# Mutating a nanobody against a Kocuria palustris S-layer homology domain-containing protein

The target is an S-layer homology domain-containing protein from Kocuria palustris, possibly just one domain of it.

Target sequence: GWSDGTFRPNENIHRDAMAAVAYRMAGSPAYTPPRVSPYRDVAPGSQFYKEITWARSQGLLTGWADGTFRPTADIDRNATAALLYRMSGSPAYTA

Starting nanobody, numbered sequentially along the chain: QVQLQESGGGLVQAGGSLRLSCAASGSIAGFVAVGWYRQAPGKLRELVAAIVLGWEILYADSVKGRFTISRDNAKNTVYLQMNSLKAEDTAVYYCNALKIPREELLDYWGQGTQVTVSS

Folding the sequences together gives this model.
């Protein structure tokens, strides 16, 4: 069950959680999120705000034309694959 | 609490191969990401390869075509097959696993296994 920390194979991941996974996989780089959110539906101080805005700054996850990020929407497989492709083309370490 | 233990490191000549194993003390089937990182002396730790959401695979550009990540859920083990090794691959290799209980990221690290590639 999920209470033991396992991710079930057919359970989807939210877009905000995927931003957090990407941030951690990149080595939790030093990053100061903007004081004003670029997204109508993600307030400063909300869960994963730093990771969401970081992912935007890296071009890894983008929002919609209506100014939303949709943090609790499930990420689809195409978006996941595109994110990972972009990550593989960027250096994973800082000097 | 999941514990990770790496094995399979050692000394190998350039051009050679090694297979690393990461045995987990519990199920890894539901982890959001499992993977391998490495750290060379004087350098920051870097991502080498990962399996994300159970099926999406990421490789660092420096290892593409040479390294292959895989997993065996029945044995709770993640593997890294390293071929065509170069001196630049010399590092301590760490196994890592991420899970998200109730939208909180938790990560687990092994203690590392040394890989040394002689020229």
């Amino acid at each position: 069950g999920w209470s033991d920390g396992t991710f079930r194979p057919n359970e989807n991941i939210h877009r905000d959680a995927m931003a957090a996974v990407a941030y951690r996989m990149a080595g939790s780089p030093a990053y100061t999120p903007p004081r004003v959110s670029p997204y109508r539906d993600v307030a400063p101080g909300s869960q994963f705000y730093k990771e969401i805005t970081w992912a935007r700054s890296q071009g890894l996850l983008t929002g919609w034309a209506d100014g939303t990020f949709r943090p609790t929407a499930d990420i689809d497989r195409n978006a996941t694959a595109a994110l990972l492709y972009r990550m593989s083309g960027s250096p994973a370490y800082t000097a | 609490q999941v514990q990770l233990q790496e094995s399979g490191g050692g000394l190998v000549q350039a051009g050679g191969s090694l297979r690393l194993s990461c045995a987990a003390s519990g199920s890894i089937a539901g982890f959001v990401a499992v993977g391998w990182y490495r750290q060379a002396p004087g350098k920051l730790r870097e991502l080498v390869a990962a399996i994300v959401l159970g099926w999406e695979i990421l490789y660092a550009d420096s290892v593409k075509g040479r390294f292959t990540i895989s997993r065996d859920n029945a044995k709770n083990t993640v593997y890294l097959q390293m071929n065509s090794l170069k001196a630049e691959d010399t590092a301590v290799y760490y196994c890592n696993a991420l899970k998200i209980p109730r939208e909180e990221l938790l990560d687990y690290w092994g203690q590392g296994t040394q890989v040394t590639v002689s020229s």

All structures and binding effects here are computed rather than measured, so they may be mistaken.

## 1. K99R and E103G

Introduce K99R and E103G and what you get is a predicted improvement in binding. In the binder's CDR3, E103 holds its negative charge near the target's D16. Glycine removes that charge and keeps the backbone hydrogen bond to target Q47, which needs no side chain. Position 99 makes no lasting contact as either lysine or arginine.

The binder also shifts: its framework R45 gains side-chain contact and a backbone hydrogen bond with target Y93, and its L47 meets target P91. Relief from the long glutamate's repulsion may help, but neither mutation is tested alone. This mutant becomes the running best.

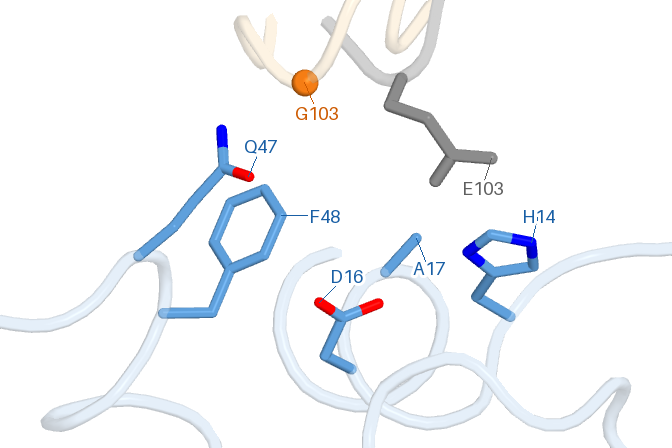
E103G near target D16 and Q47, with the old side chain in gray, the new one in orange and target residues in blue. In every panel, a dashed line is a polar contact in that particular model; the text counts only contacts that most of the models share.

## 2. E56L and L58M

The interface with the target after E56L and L58M is predicted to be about as stable as before. In CDR2, leucine at 56 keeps the glutamate's contacts with target T80, A81 and L84 but gives up its salt bridge to R77. The longer methionine at 58 reaches beyond target L84 to M87 and S88, while binder L47 loses target P91. The gains and losses may simply cancel. The running best is unchanged.

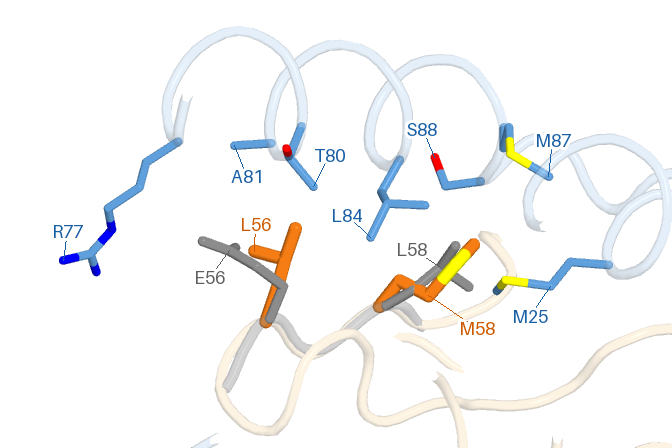
E56L and L58M beside target R77, T80, L84, M87 and S88.

## 3. W55D, E56L, I100Y and D107Q

Assuming the binder acquires W55D, E56L, I100Y and D107Q, the complex is expected to be more stable. In CDR2, W55 lies against target W2 and R77, whereas D55 forms a salt bridge with R77. That takes over the pairing lost at position 56, where leucine now rests against target R77 and T80. This division of labor plausibly suits a charged residue bordering a greasy patch.

In CDR3, Y100 covers target A17 and F48 as isoleucine does, but with an aromatic ring. Q107 gives up a salt bridge and only grazes target R24. Contact with target V21 passes from binder V32 to L98, and binder L47 loses target P91. Credit cannot be divided among the four mutations, which all enter the running best.

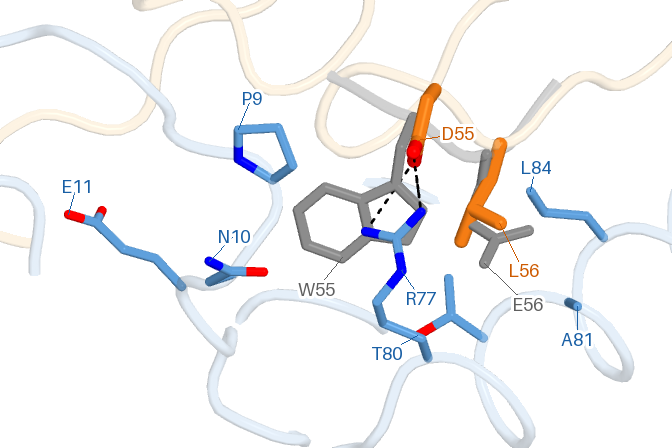
W55D and E56L around target R77, T80 and L84.

## 4. V52I, L56G, L98P and G103T

When introduced into this binder, V52I, L56G, L98P and G103T severely impair predicted binding. No reliable bound arrangement emerges, so only the old contacts can guide us. Binder V52 sits against target M25 and L84, L56 against R77 and T80, and L98 against V21 and R24, while G103 bonds to Q47.

Isoleucine might crowd the first site, glycine strips the side chain from the second, and proline or threonine could distort CDR3. Any of these could be responsible, and none is kept.

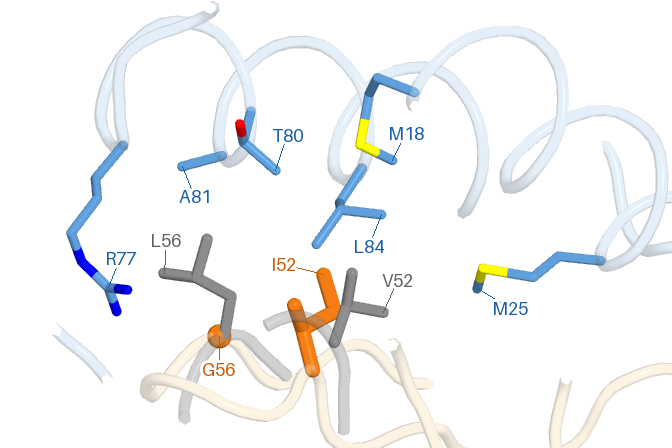
V52I and L56G near target M25, R77, T80 and L84, with the mutant laid onto the earlier design's pose.

## 5. A29V and L53P

So, the A29V and L53P mutant versus the running best: they are predicted to bind about the same. In CDR2, L53 touches target F7, I13 and T80, and its backbone hydrogen-bonds to R77. Proline keeps I13 and adds M18. In CDR1, V29 loses alanine's faint contact with target T6 and F7.

The binder repositions, so that its G54 takes over the bond to target R77 and its L105 reaches target F48, while D55 loses its salt bridge. That bridge seems dispensable when other contacts compensate. The running best stays.

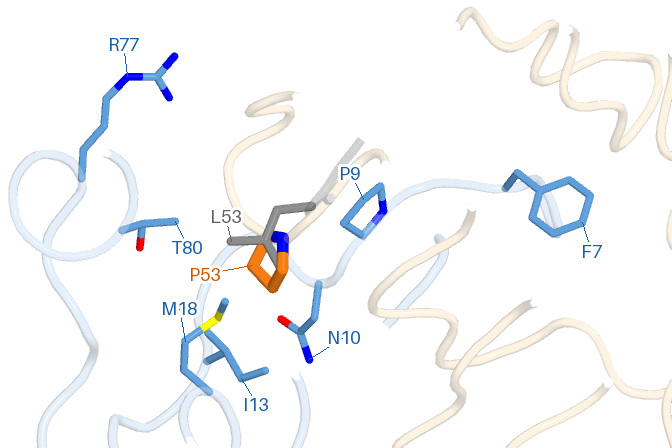
L53P among target F7, I13, M18, R77 and T80.

## 6. A29S and G30S

Probably, A29S and G30S leave the binder holding the target about as tightly in the prediction. Both original CDR1 residues only brush target T6 and F7. S29 still skims F7, and S30 makes no consistent contact. The new hydroxyls find no steady partner, which fits positions at the rim of the interface. Neither is carried forward.

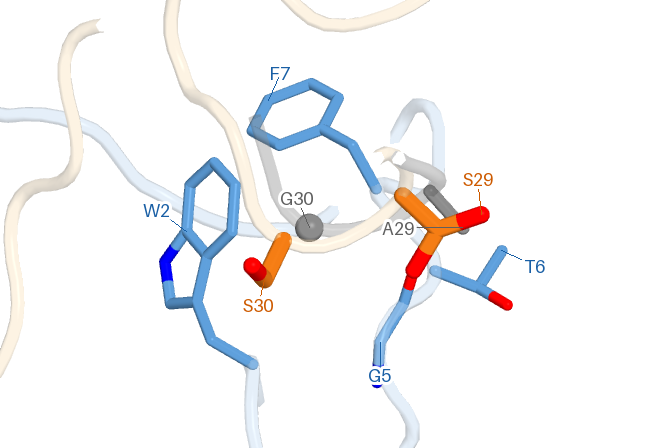
A29S and G30S next to target T6 and F7.

## 7. A33G, L53P, L98E and L105Y

Introduce A33G, L53P, L98E and L105Y and what you get is a steep decline in predicted binding. The mutant has no trustworthy docked structure. In the running best, the binder's CDR3 leucines 98 and 105 cover target V21 and R24, with L105 also on A20, and binder A33 lightly touches V21 and M25.

Glutamate could in principle pair with target R24, but it would put a charge beside nonpolar V21, and tyrosine adds bulk to the same patch. L53P is tolerated in mutant 5, so suspicion leans toward the other three. All are dropped.

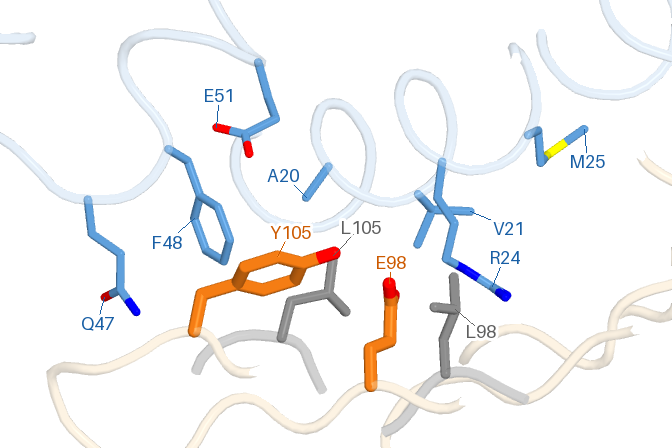
L98E and L105Y near target A20, V21 and R24.

## 8. A50N and L98R

The interface with the target after A50N and L98R is predicted to be far less stable. Again, no dependable complex is found. In CDR2, A50 just reaches target M25, and asparagine would bring a larger, polar group toward that methionine. Arginine at 98 would replace a hydrophobic contact on target V21 and put a positive charge beside R24. Position 98 may need a nonpolar side chain, though A50N could also explain the result. Neither is kept.

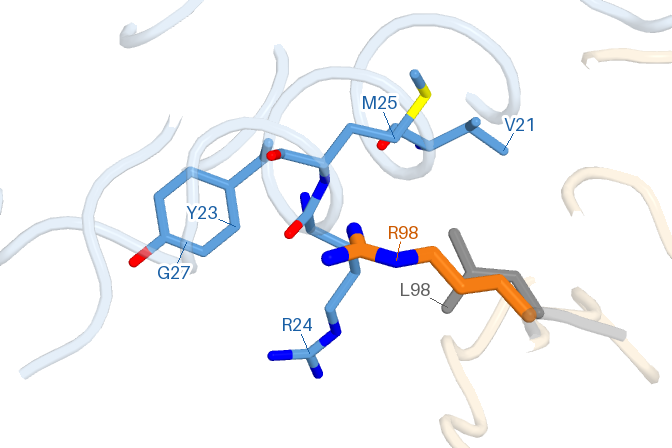
L98R near target V21, R24 and M25, with the mutant laid onto the earlier design's pose.

## 9. D55Y, L98M, Y100R and L105Y

Assuming the binder acquires D55Y, L98M, Y100R and L105Y, the complex is expected to be much less stable. Y55 leans against target R77 without a salt bridge. M98 moves from target V21 and R24 to R24 and M25, and R100 leaves target A17 and F48 for W2. Y105 keeps the leucine's contacts and adds a hydrogen bond to the backbone of target A17.

Elsewhere, binder L53 loses target T80, L56 loses R77, and G103 loses its bond to Q47. The new hydrogen bond apparently cannot offset disruption across both loops. The running best stays.

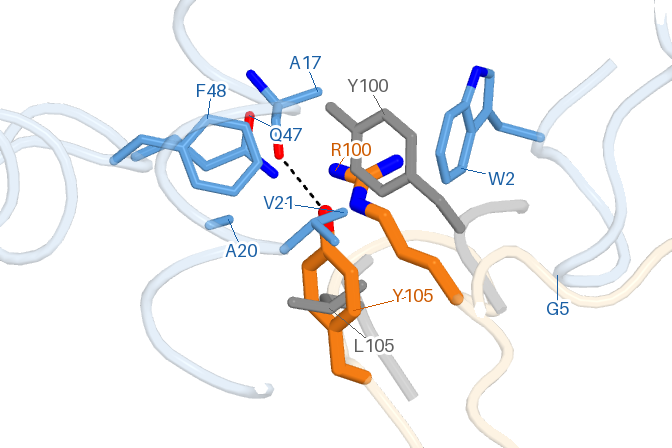
Y100R and L105Y with target W2, A17, A20, V21 and F48.

## 10. V52I, D55E, L56I and Y100P

When introduced into this binder, V52I, D55E, L56I and Y100P sharply impair predicted binding. No credible placement on the target remains. The CDR2 mutations look conservative, but they reshape side chains that meet target M25, L84, R77 and T80. Proline at 100 removes the ring lying on target A17 and F48 and constrains the backbone.

Both mutants containing V52I fare very badly, which hints at limited room there, although each also puts a proline into CDR3. Nothing is carried forward.

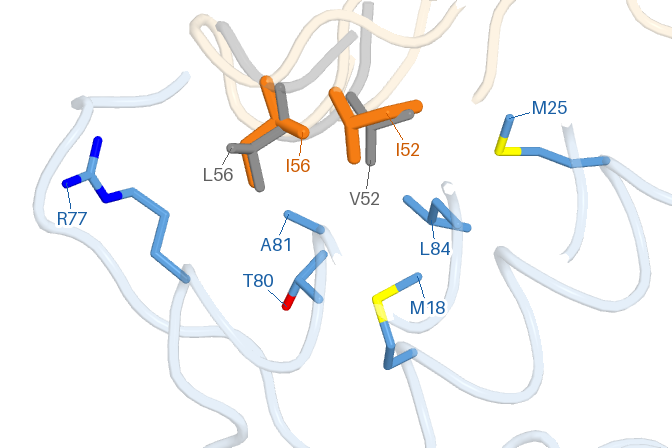
V52I and L56I beside target M25, R77, T80 and L84.

## 11. R99Y and Q107L

So, the R99Y and Q107L mutant versus the running best: the mutant is predicted to bind far more weakly. Position 99 has no persistent target contact before or after. L107 actually makes fuller contact than glutamine, settling against target R24 and M25, but the binder shifts and its L53 loses target I13. These contacts do not explain so large a drop; a change in the shape of CDR3 is one possibility. Both mutations are discarded.

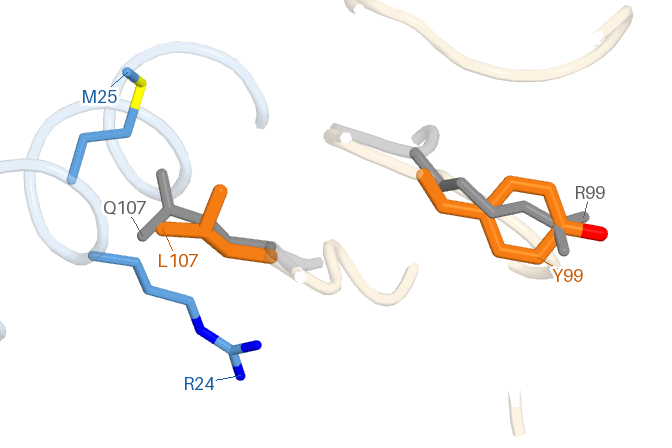
R99Y and Q107L with target R24 and M25, the old binder laid onto the new pose.

## 12. G30Y and G103D

Probably, G30Y and G103D leave predicted binding about where it is. Y30 finds no steady partner, where glycine grazes target T6 and F7. D103 keeps the backbone hydrogen bond to target Q47.

This qualifies the reading of mutant 1, since a negative charge at 103 is not necessarily harmful. Perhaps the shorter aspartate stays clear of target D16, or perhaps repulsion is only a small part of that earlier result. The running best is unchanged.

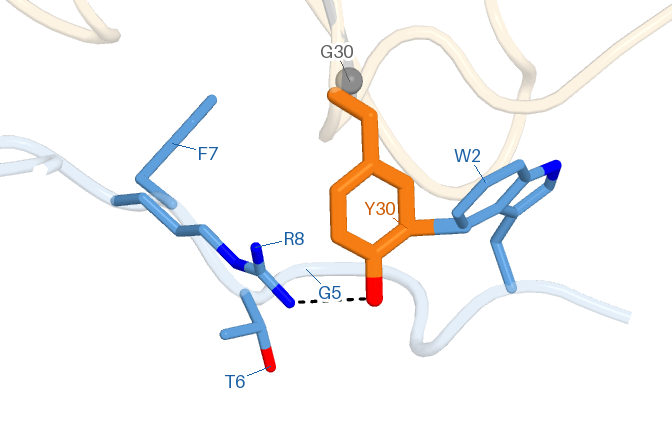
G30Y near target T6 and F7.

## 13. F31R, L56S, L58Y and L105Q

Introduce F31R, L56S, L58Y and L105Q and what you get is a decline in predicted binding. S56 only skims the target R77 and T80 that leucine covers, Y58 trades target L84 for M87 and S88, and Q105 lets go of A20, V21 and R24. R31 stays marginal, like the phenylalanine.

The binder shifts, gaining hydrogen bonds from its G30 to target F7 and its R99 to target D4, plus contact between its V32 and target V21. However, Y100 loses target F48 and G103 loses Q47. The new bonds seem a poor exchange for the lost hydrophobic cover, and the mutant is set aside.

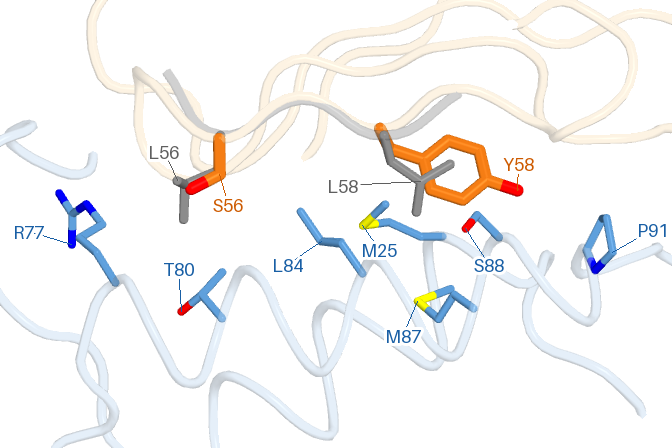
L56S and L58Y along target R77, T80, L84, M87 and S88.

## 14. F31I and L58M

The interface with the target after F31I and L58M is predicted to be more stable. In CDR1, F31 hardly reaches target F7, whereas I31 sits against target W2. Binder A24 and V34 also gain contact with that tryptophan, suggesting that the smaller side chain makes room for its ring. M58 extends from target L84 to M87 and S88, while binder L105 loses target R24.

L58M brings no net gain alongside E56L in mutant 2, so F31I is a tempting explanation, but the backgrounds differ. Both mutations join the running best.

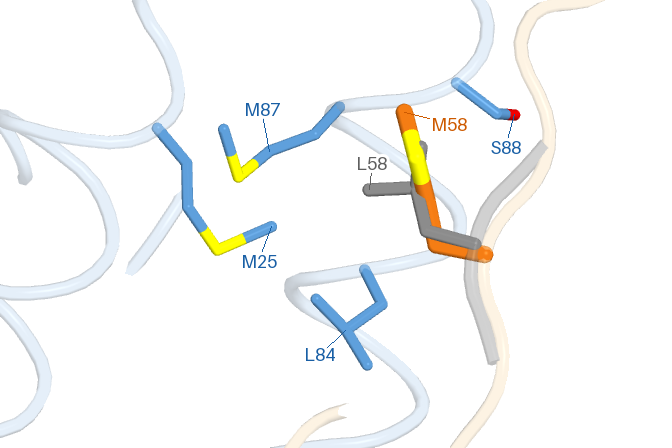
L58M alongside target L84, M87 and S88.

## 15. L53Q and L98F

Assuming the binder acquires L53Q and L98F, the complex is expected to be about as stable as before. Q53 keeps target I13 and T80, adds M18 and hydrogen-bonds to T80. F98 covers target V21 and R24 as leucine does, consistent with a nonpolar preference there.

Binder V32 and Y100 gain target I13, and V52 gains M18. Against that, binder Y37 and V52 lose target M25, and Y100 loses F48. It looks like an even trade, and the running best stays.

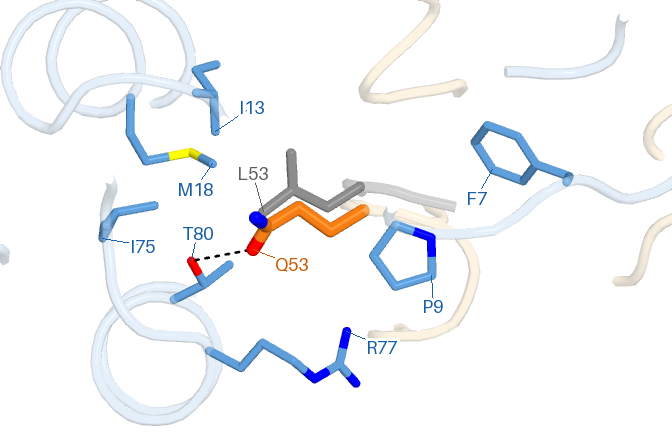
L53Q among target I13, M18 and T80.

## 16. M58V and Y100K

When introduced into this binder, M58V and Y100K impair predicted binding. The shorter V58 keeps target L84 and S88 but no longer reaches M87. K100 keeps target A17 but loses F48, the aromatic partner of the tyrosine. Binder V34 gains target F7, while L47 loses M25. Both mutations give up nonpolar contact, and either may account for the decline. Neither is kept.

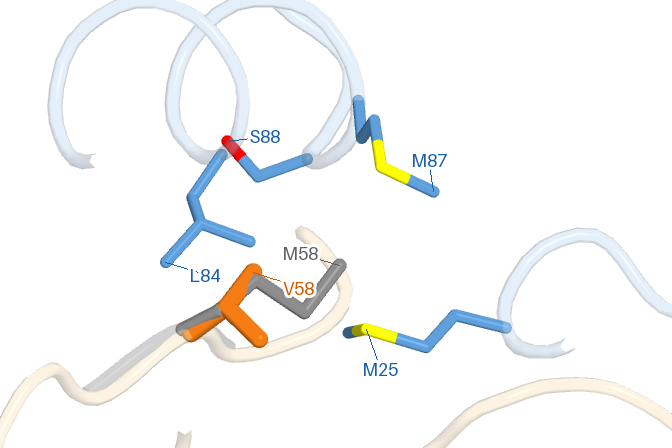
M58V beside target L84, M87 and S88.

## The final design and what the target wants

The best design overall is mutant 14, which is predicted to bind far better than the start. It carries F31I, W55D, E56L, L58M, K99R, I100Y, E103G and D107Q.

Final sequence: QVQLQESGGGLVQAGGSLRLSCAASGSIAGIVAVGWYRQAPGKLRELVAAIVLGDLIMYADSVKGRFTISRDNAKNTVYLQMNSLKAEDTAVYYCNALRYPRGELLQYWGQGTQVTVSS

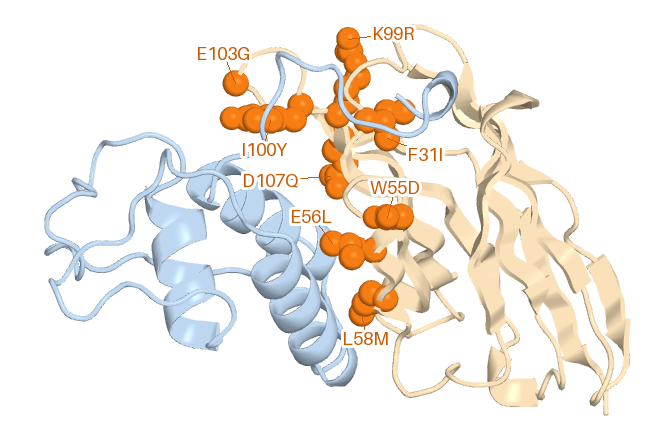
The whole final complex, with the target in pale blue, the binder in pale orange and side chains that differ from the start as orange spheres.

The predictions favor well-fitted hydrophobic cover of the target's helices. In CDR2, that means valine at 52 against target M25 and L84, leucine at 56 against R77 and T80, and methionine at 58 spanning L84, M87 and S88. Aspartate at 55 supplies a charged partner for target R77. Position 53, on target I13, is more forgiving and accepts leucine, proline or glutamine.

In CDR3, they favor leucine or phenylalanine at 98 over target V21 and R24, tyrosine at 100 over A17 and F48, and leucine at 105 over A20 and V21. Glycine or aspartate at 103 preserves the backbone bond to target Q47. In CDR1, isoleucine at 31 joins binder A24, V34, N76 and V78 around target W2, while the mutations tried at 29 and 30 make little difference. The binder's framework also contributes, with Y37 and L47 on target M25, L44 on Y93 and T94, and D61 on S88.

Since mutations always arrive in groups, the warnings are tentative. The predictions disfavor mutants with charge or proline at 98 or 100, tyrosine or glutamine at 105, very small residues at 56, isoleucine at 52, or R99Y paired with Q107L. An extra hydrogen bond does not appear to make up for uncovering the target's nonpolar patches.